The target was L-dopachrome isomerase from Panagrolaimus.

Target sequence: MPVLCITTNITKTAFSKEETVLALSKIAAKLSGKPESYVNVIINTDAIMSFGGTTEPTAAVEFSSIGGFTNNSVVAKELTDAISKHLKVSADRFYIKLTDLSAKEISYRGNTFG

Starting antibody Fv, numbered sequentially along each chain: VH: QVQLKESGPGLVAPSQSLSITCTVSGFSLTYYVVNWVRQPPGKGLEWLGMIWYDGDTYYNSALKSRLSISKDNSKSQVFLKMNSLHTDDTARYYCARPRDIRGYYWGQGTTLTVSS VL: DIQMTQSPASLSASVGETVTITCRASGNIDGFLAWYQQKQGKSPQLLVYYASNLADGVPSRFSGSGSGTQYSLKINSLQPEDFGSYYCQHWSASSWTFGGGTKLEIK

This is the structural model for those sequences.
Amino acid sequence: MPVLCITTNITKTAFSKEETVLALSKIAAKLSGKPESYVNVIINTDAIMSFGGTTEPTAAVEFSSIGGFTNNSVVAKELTDAISKHLKVSADRFYIKLTDLSAKEISYRGNTFG
Amino acid sequence: QVQLKESGPGLVAPSQSLSITCTVSGFSLTYYVVNWVRQPPGKGLEWLGMIWYDGDTYYNSALKSRLSISKDNSKSQVFLKMNSLHTDDTARYYCARPRDIRGYYWGQGTTLTVSS
Amino acid sequence: DIQMTQSPASLSASVGETVTITCRASGNIDGFLAWYQQKQGKSPQLLVYYASNLADGVPSRFSGSGSGTQYSLKINSLQPEDFGSYYCQHWSASSWTFGGGTKLEIK
Repeated sequence: MPVLCITTNITKTAFSKEETVLALSKIAAKLSGKPESYVNVIINTDAIMSFGGTTEPTAAVEFSSIGGFTNNSVVAKELTDAISKHLKVSADRFYIKLTDLSAKEISYRGNTFG
Repeated sequence: QVQLKESGPGLVAPSQSLSITCTVSGFSLTYYVVNWVRQPPGKGLEWLGMIWYDGDTYYNSALKSRLSISKDNSKSQVFLKMNSLHTDDTARYYCARPRDIRGYYWGQGTTLTVSS
Repeated sequence: DIQMTQSPASLSASVGETVTITCRASGNIDGFLAWYQQKQGKSPQLLVYYASNLADGVPSRFSGSGSGTQYSLKINSLQPEDFGSYYCQHWSASSWTFGGGTKLEIK
């Protein structure tokens, strides 16, 4: 159950909202190896943020999936490229947190997966 | 309400080409992947391919040389085209869209008979 | 592509019996497998999603299990309405794969 959550100080008018969230949904499915129907993508814009001591364009990225990812280095590279492309944030101005979820730590309709 | 409805020619001669249309309502093709599946009489389900909301297509490798899936978002239609038909292509053809992790919305299917 | 091998191809059993249908995947599918029931002339209906979760309205006599490459659907206390065909399915971002199906006939 992949979850991609992005918070950015980029304004919501800086990119095509629906096109961006769906492009990231497809990429999250590919990178997690899971069906897109299991994917949740969230983009929070207009946040008050800093990175490296400045308020220039930045993001905070969290990507989690049950059982983690097959190759975190590939995930990190491809997700960085996608976020930089779609949100127009330089690759050197954000971290990506990759999380291996336990099936007990995520739920759907009142039940955990584990 | 979400609906998918397949329509096609019903009867086609061998070696000809097939076009089947999936007409959708209750949702936009700009948001959802659509799959094509067929079922020969008395046999199992066979996945044919899919078209993503961005237009990317993926096909069953055994049939890829003969298949083409396309769509017209403004008409709410997805098209399945198949060339060089054989009698083995006689089947009921379905389109399906994801619902959530609990499965898919399926069309009722349309029957294609390939016969001389 | 992942291949799904479903067995048996057909099965005959009496009301009240317990039956088991199996699917083997050609590689690890991490529980991304569903079970469907199909009545003649109808589209497939979901029974189980993510290997072991019962779909809404499905009787508790149905259960799914398995991990890795081996998966099973079990039907306890068969009822007359359980006859029909059963399919397993795996899917990913770029493909769907069905098992060959099991035709269940009630004696």

All structures and binding effects described here were computed, and none was measured.

The first variant was VH V33R, in CDR-H1, where the valine had no steady target contact. It was predicted to bind better and became the parent sequence. The arginine formed a salt bridge with target E36 and a hydrogen bond to S37, probably because its long, positive side chain reached polar groups that valine could not.

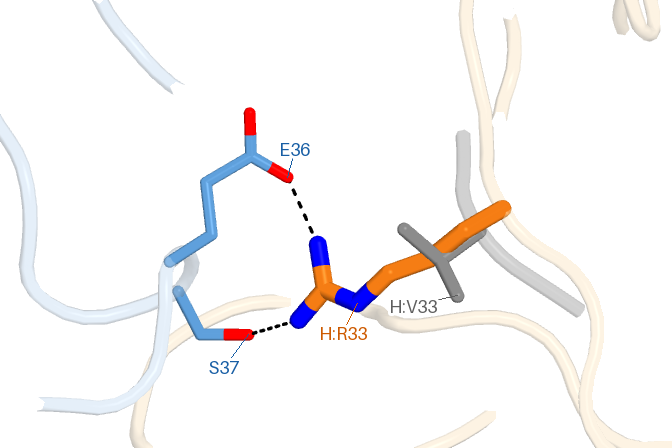
VH V33R is shown beside target E36 and S37, with the old side chain gray, the new one orange and target residues blue. Dashes in these pictures mark polar contacts in a single prediction; the text follows the consensus of the predictions, so the two can differ.

VH Y31F was paired with VH R102K. Y31 rested against target E18 and L22, while R102, in CDR-H3, hydrogen-bonded to target Y108 and lay against the like-charged R109. The pair was predicted to impair binding and was dropped. F31 kept the tyrosine's contacts, but K102 lost those with Y108 while remaining near R109. Repulsion without compensating contacts was a plausible cause, although neither substitution was tested alone.

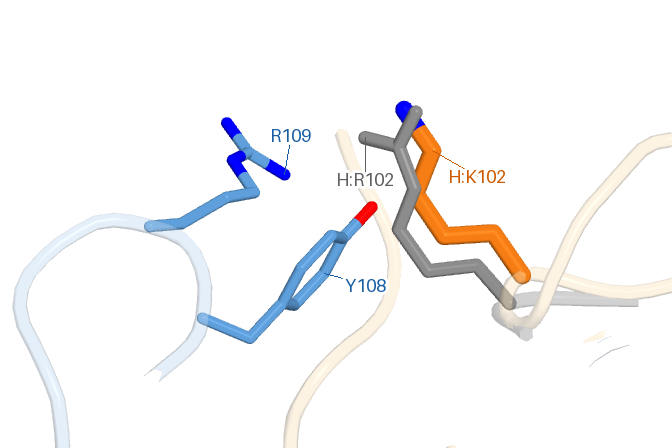
VH R102K is shown with target Y108 and R109.

VL N53F replaced a CDR-L2 asparagine that had no lasting contact with the target. Predicted binding was essentially unchanged, so the parent sequence stayed. The ring settled against target N111 and F113, but this extra contact apparently added little.

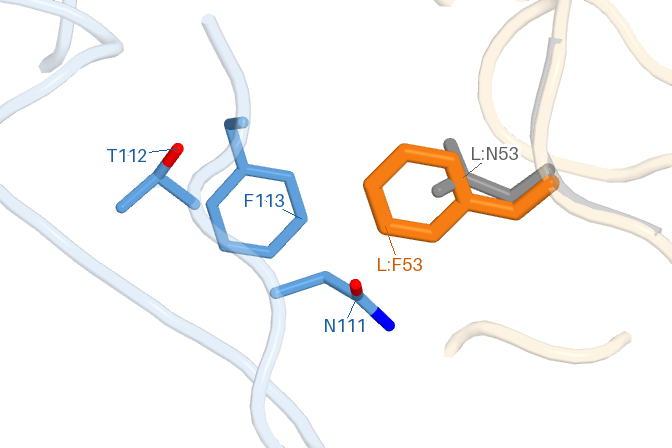
VL N53F is shown with target N111, T112 and F113.

VL S94T altered a CDR-L3 serine that did not consistently touch the target. By the model, the variant was about as likely to bind, and it was not kept. T94 and VL A93 now met target K30, and VH Y58 hydrogen-bonded to it, though nothing paired with its charge.

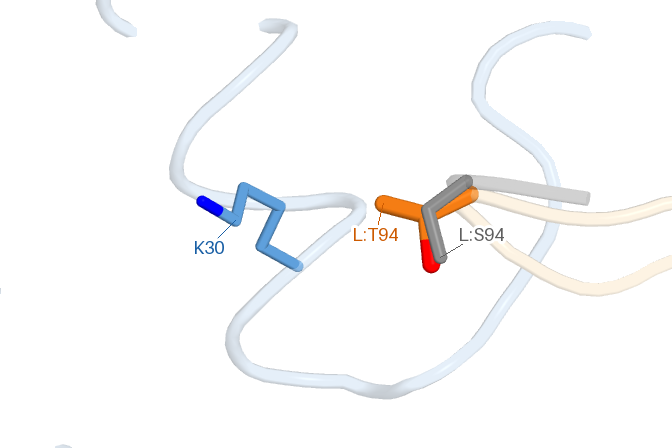
VL S94T is shown with target K30.

VH D54Y removed a CDR-H2 aspartate that lay against target K26 in a salt bridge. It was predicted to bind far more weakly and was discarded. The model could not place the antibody reliably, so the new contacts were unknown. Lost charge pairing and added bulk were both possible causes.

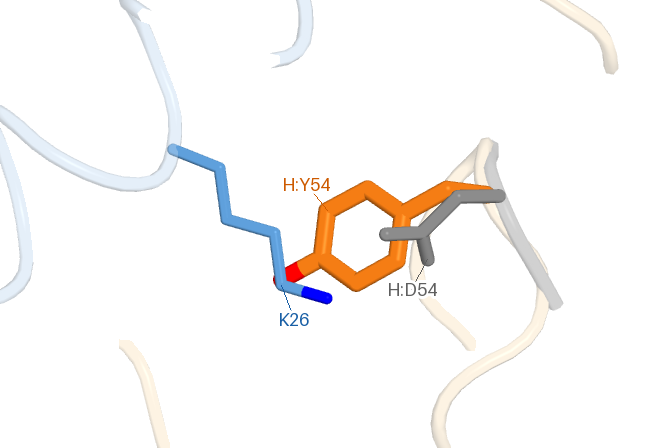
VH D54Y, laid onto the parent's pose, is shown with target K26.

VH D56W replaced the other aspartate that formed a salt bridge with target K26. Predicted binding was much worse, and the parent sequence was retained. No trustworthy pose emerged. A large, neutral indole was presumably a poor substitute for a small acid beside the lysine.

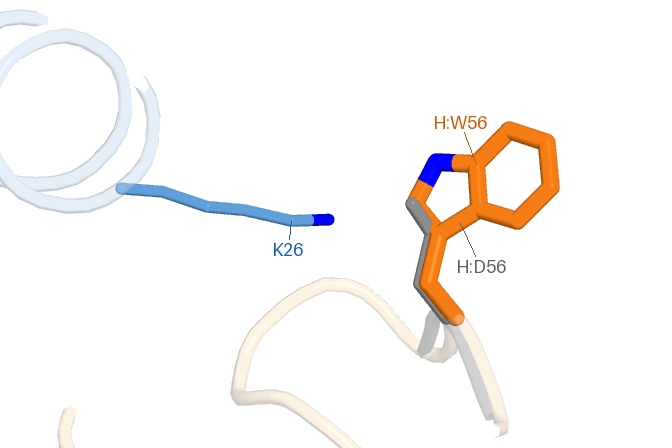
VH D56W, laid onto the parent's pose, is shown with target K26.

VH Y53I changed a CDR-H2 tyrosine that touched target L22 and E36, hydrogen-bonding to the backbone of the former and to the latter. The model made this variant far less likely to bind, and it was rejected. Its pose was uncertain, but isolatable chemistry offered a likely reason: isoleucine has neither the ring's reach nor its hydroxyl.

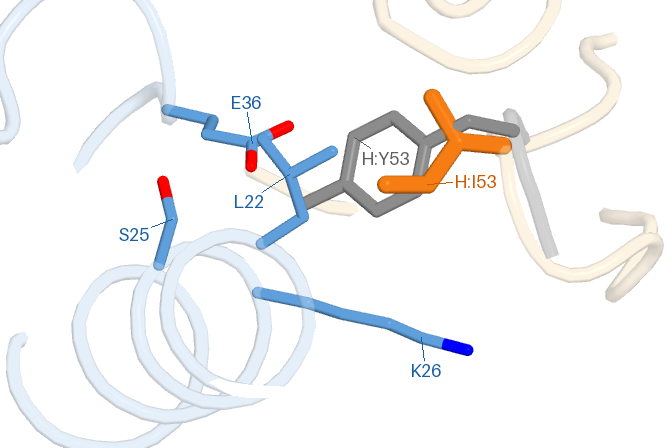
VH Y53I is shown with target L22, S25, K26 and E36.

VH Y31F was next combined with VL F32Y. Y31 contacted target E18 and L22, and F32, in CDR-L1, lay across target M1, K34, P35 and Y38. The combination was predicted to bind worse and was set aside. F31 held its contacts and Y32 hydrogen-bonded to the M1 backbone, while VH I101 lost touch with target S37. These small shifts did not clearly explain the result or assign it to either substitution.

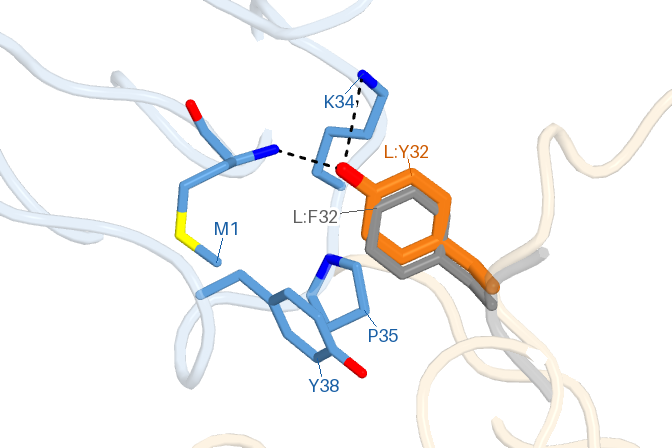
VL F32Y is shown with target M1, K34, P35 and Y38.

VL W96I exchanged a CDR-L3 tryptophan that made no regular contact with the target. The prediction hardly moved, and the substitution was not adopted. Isoleucine also stayed clear of the target, suggesting that the position contributed little directly.

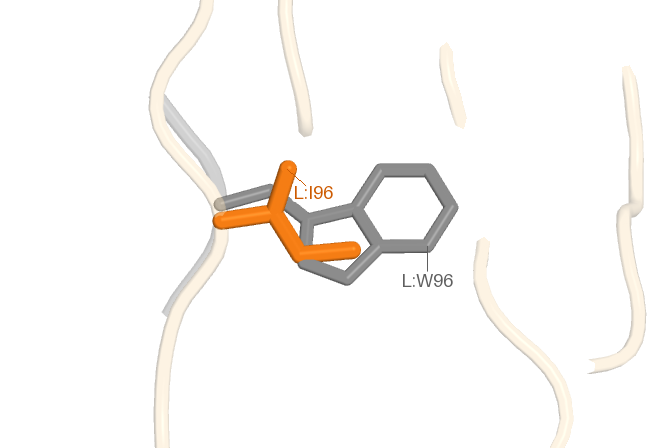
VL W96I is shown, with no target residue close enough to draw.

Another variant joined VH Y31F, at the contact with target E18 and L22, to VH D56P, at a salt bridge with target K26. It was predicted to impair binding severely and was dropped. No dependable pose was found. Proline removed the charge and may have distorted CDR-H2, though a contribution from Y31F could not be excluded.

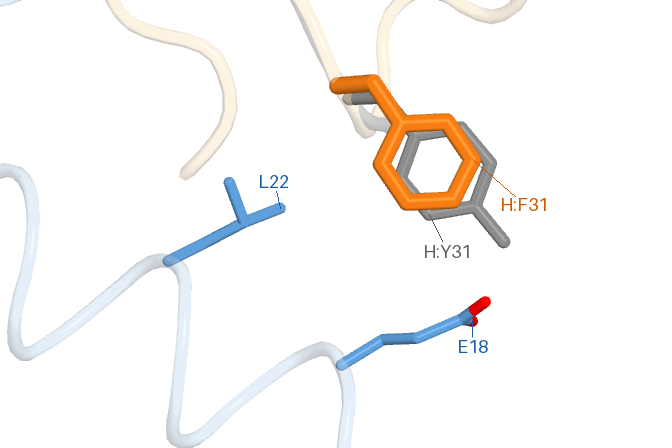
VH Y31F, laid onto the parent's pose, is shown with target E18 and L22.

VH D54E lengthened an acid that paired with target K26 by one methylene. The variant was predicted to bind more weakly, leaving the parent sequence in place. Glutamate preserved both the salt bridge and the close contact, so these did not explain the loss. The shorter aspartate may simply have fitted the loop better.

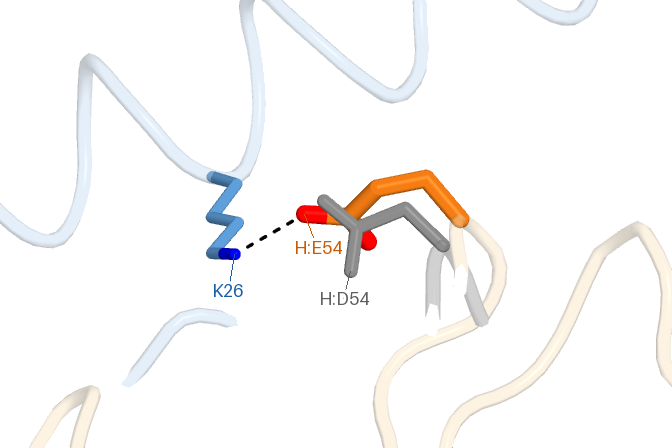
VH D54E is shown with target K26.

VH R102D reversed the charge of the arginine that hydrogen-bonded to target Y108 and sat against R109. This was predicted to improve binding and was carried forward. D102 kept a hydrogen bond to Y108 and formed a salt bridge with R109, while VL Y50 gained a backbone hydrogen bond with target Y38. Relief of repulsion between the two arginines probably helped.

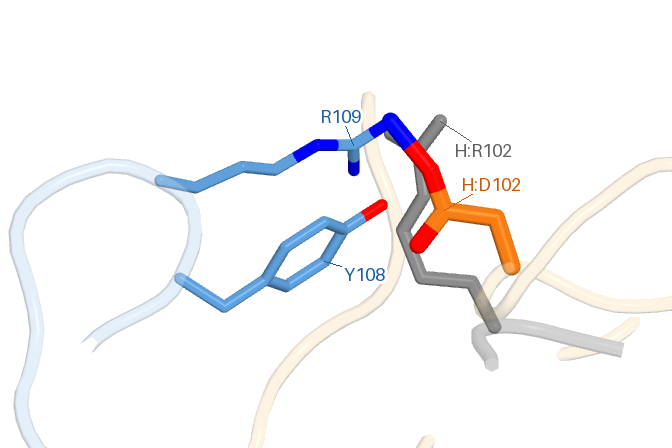
VH R102D is shown with target Y108 and R109.

VL N53F returned alongside VL W91E. N53 had no steady contact, whereas W91, in CDR-L3, leaned on target P35 and Y38. By the model, the pair was more likely to bind, and both entered the parent sequence. F53 met target F113, E91 touched only P35, and the new VL Y50 hydrogen bond disappeared. The contacts did not account for the gain. N53F had been neutral on an earlier parent, which hinted at W91E or the combination.

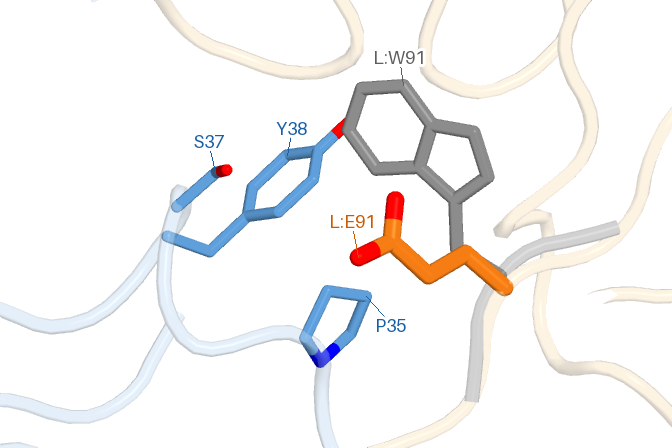
VL W91E is shown with target P35, S37 and Y38.

VH R33F replaced the arginine that paired with target E36 and hydrogen-bonded to S37. Binding was predicted to be worse, so arginine stayed. Phenylalanine only grazed E36, and although VH I101 gained contact with target F113, the result suggested that position 33 needed polar interactions more than bulk.

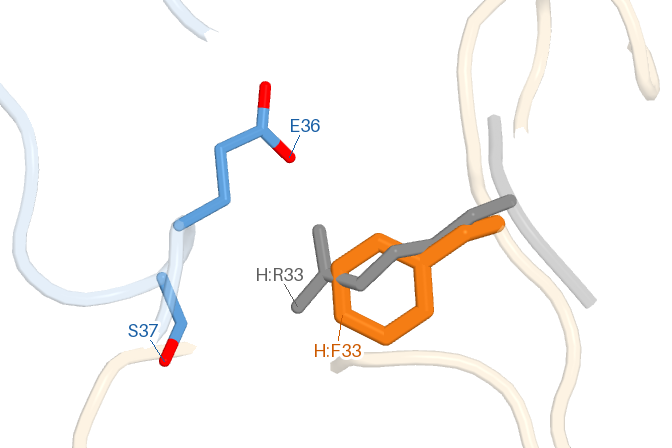
VH R33F is shown with target E36 and S37.

VL D56R reversed a CDR-L2 charge that formed a salt bridge with target R109. The model predicted about the same binding, and the aspartate remained. R56 lay against R109 despite their like charges. The bridge may have been worth little, or the new packing may have offset its loss.

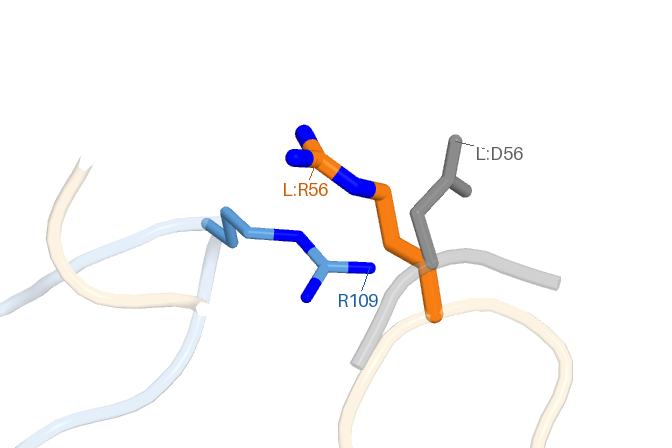
VL D56R is shown with target R109.

VH D102T was tried with VL F53Y. In this parent D102 no longer held a steady contact, and F53 rested on target F113. The variant was predicted to bind about equally well and was not kept. T102 brushed target Y108, while Y53 stayed on F113 and hydrogen-bonded to the T112 backbone. This fitted the idea that shedding the positive charge at VH 102 mattered more than adding an acid, though the two substitutions could have offset each other.

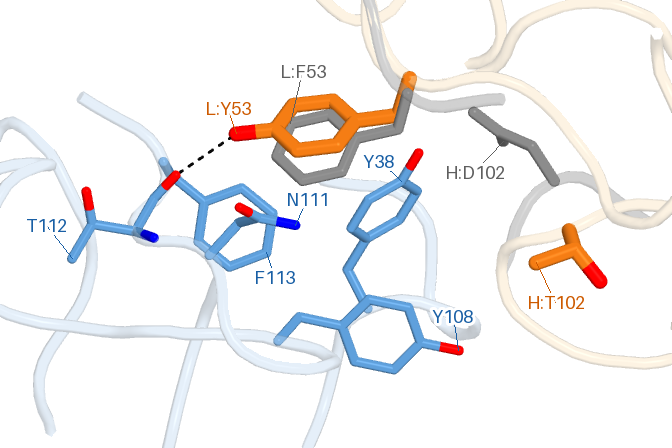
VL F53Y and VH D102T are shown with target Y38, Y108, N111, T112 and F113.

VH Y58D was combined with VL S94T. Y58, in CDR-H2, only skimmed target K26, and S94 had no persistent contact. The variant was predicted to bind more tightly and became the parent sequence. D58 formed a salt bridge with target K30, which T94 and VH W52 also touched. VH D54 and D56 packed less closely against K26 but kept their bridges. Since S94T alone had been neutral earlier, the new charge pair was the likelier cause, although Y58D was never isolated.

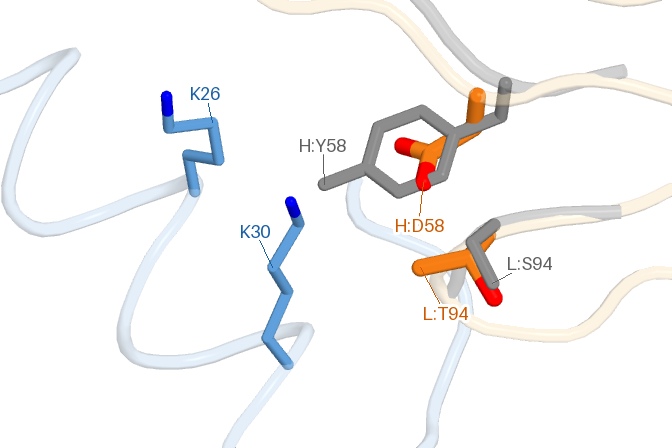
VH Y58D and VL S94T are shown with target K26 and K30.

VH D56F was paired with VH Y104N. D56 bridged to target K26, and Y104, in CDR-H3, made marginal contact with target S37. The pair was predicted to bind worse and was discarded. F56 scarcely reached K26, N104 had no steady contact, and VL D56 lost its bridge to target R109. The missing acid beside K26 was a likely contributor, consistent with the other replacements of VH D56.

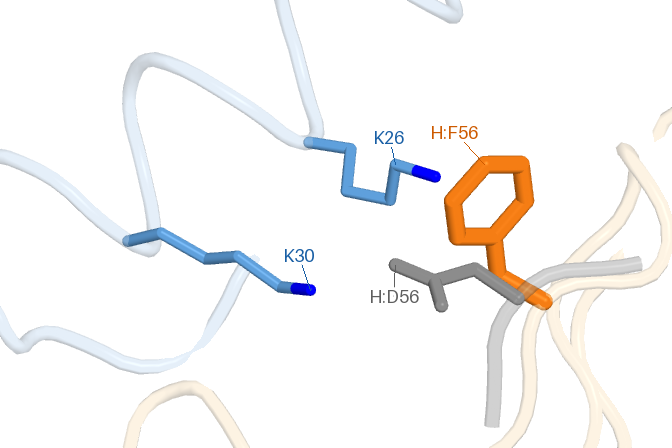
VH D56F is shown with target K26 and K30.

The best design carried VH V33R, Y58D and R102D with VL N53F, W91E and S94T. Its interface was modelled confidently, and it was predicted to bind far better than the starting antibody.

Final sequence: VH: QVQLKESGPGLVAPSQSLSITCTVSGFSLTYYRVNWVRQPPGKGLEWLGMIWYDGDTDYNSALKSRLSISKDNSKSQVFLKMNSLHTDDTARYYCARPRDIDGYYWGQGTTLTVSS VL: DIQMTQSPASLSASVGETVTITCRASGNIDGFLAWYQQKQGKSPQLLVYYASFLADGVPSRFSGSGSGTQYSLKINSLQPEDFGSYYCQHESATSWTFGGGTKLEIK

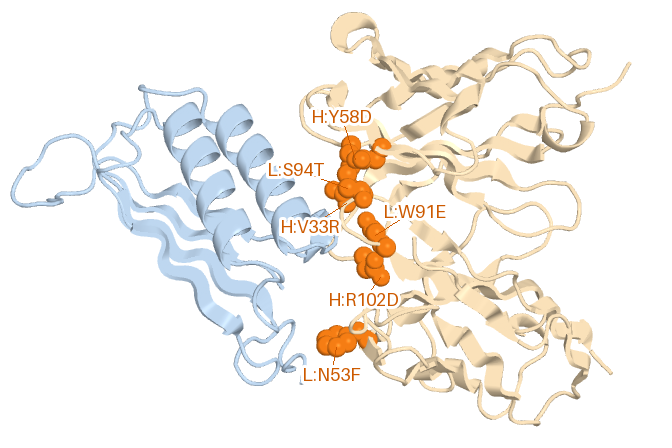
The whole final complex is shown with the target pale blue, the binder pale orange and the changed side chains as orange spheres.

Overall, the predictions favored matching the target's charges: aspartates at VH 54 and 56 for K26, another at VH 58 for K30, and arginine at VH 33 for E36 and S37. They also favored tyrosine at VH 53, spanning target L22 and E36. Around these, VH W52 lay against target K26, K30 and E36, while VH I101 and VL F32, Y50 and F53 gave nonpolar cover to the patch formed by target P35, Y38, Y108 and F113. VL 91 did not need its tryptophan, and VL 56 and 96 tolerated the changes tried.

The model disfavored aromatic residues in place of the acids facing K26, even glutamate at VH 54, and a positive charge at VH 102 near R109. Every variant containing VH Y31F also fared worse, though it was never tested alone. Added contacts by themselves did not reliably improve predicted binding.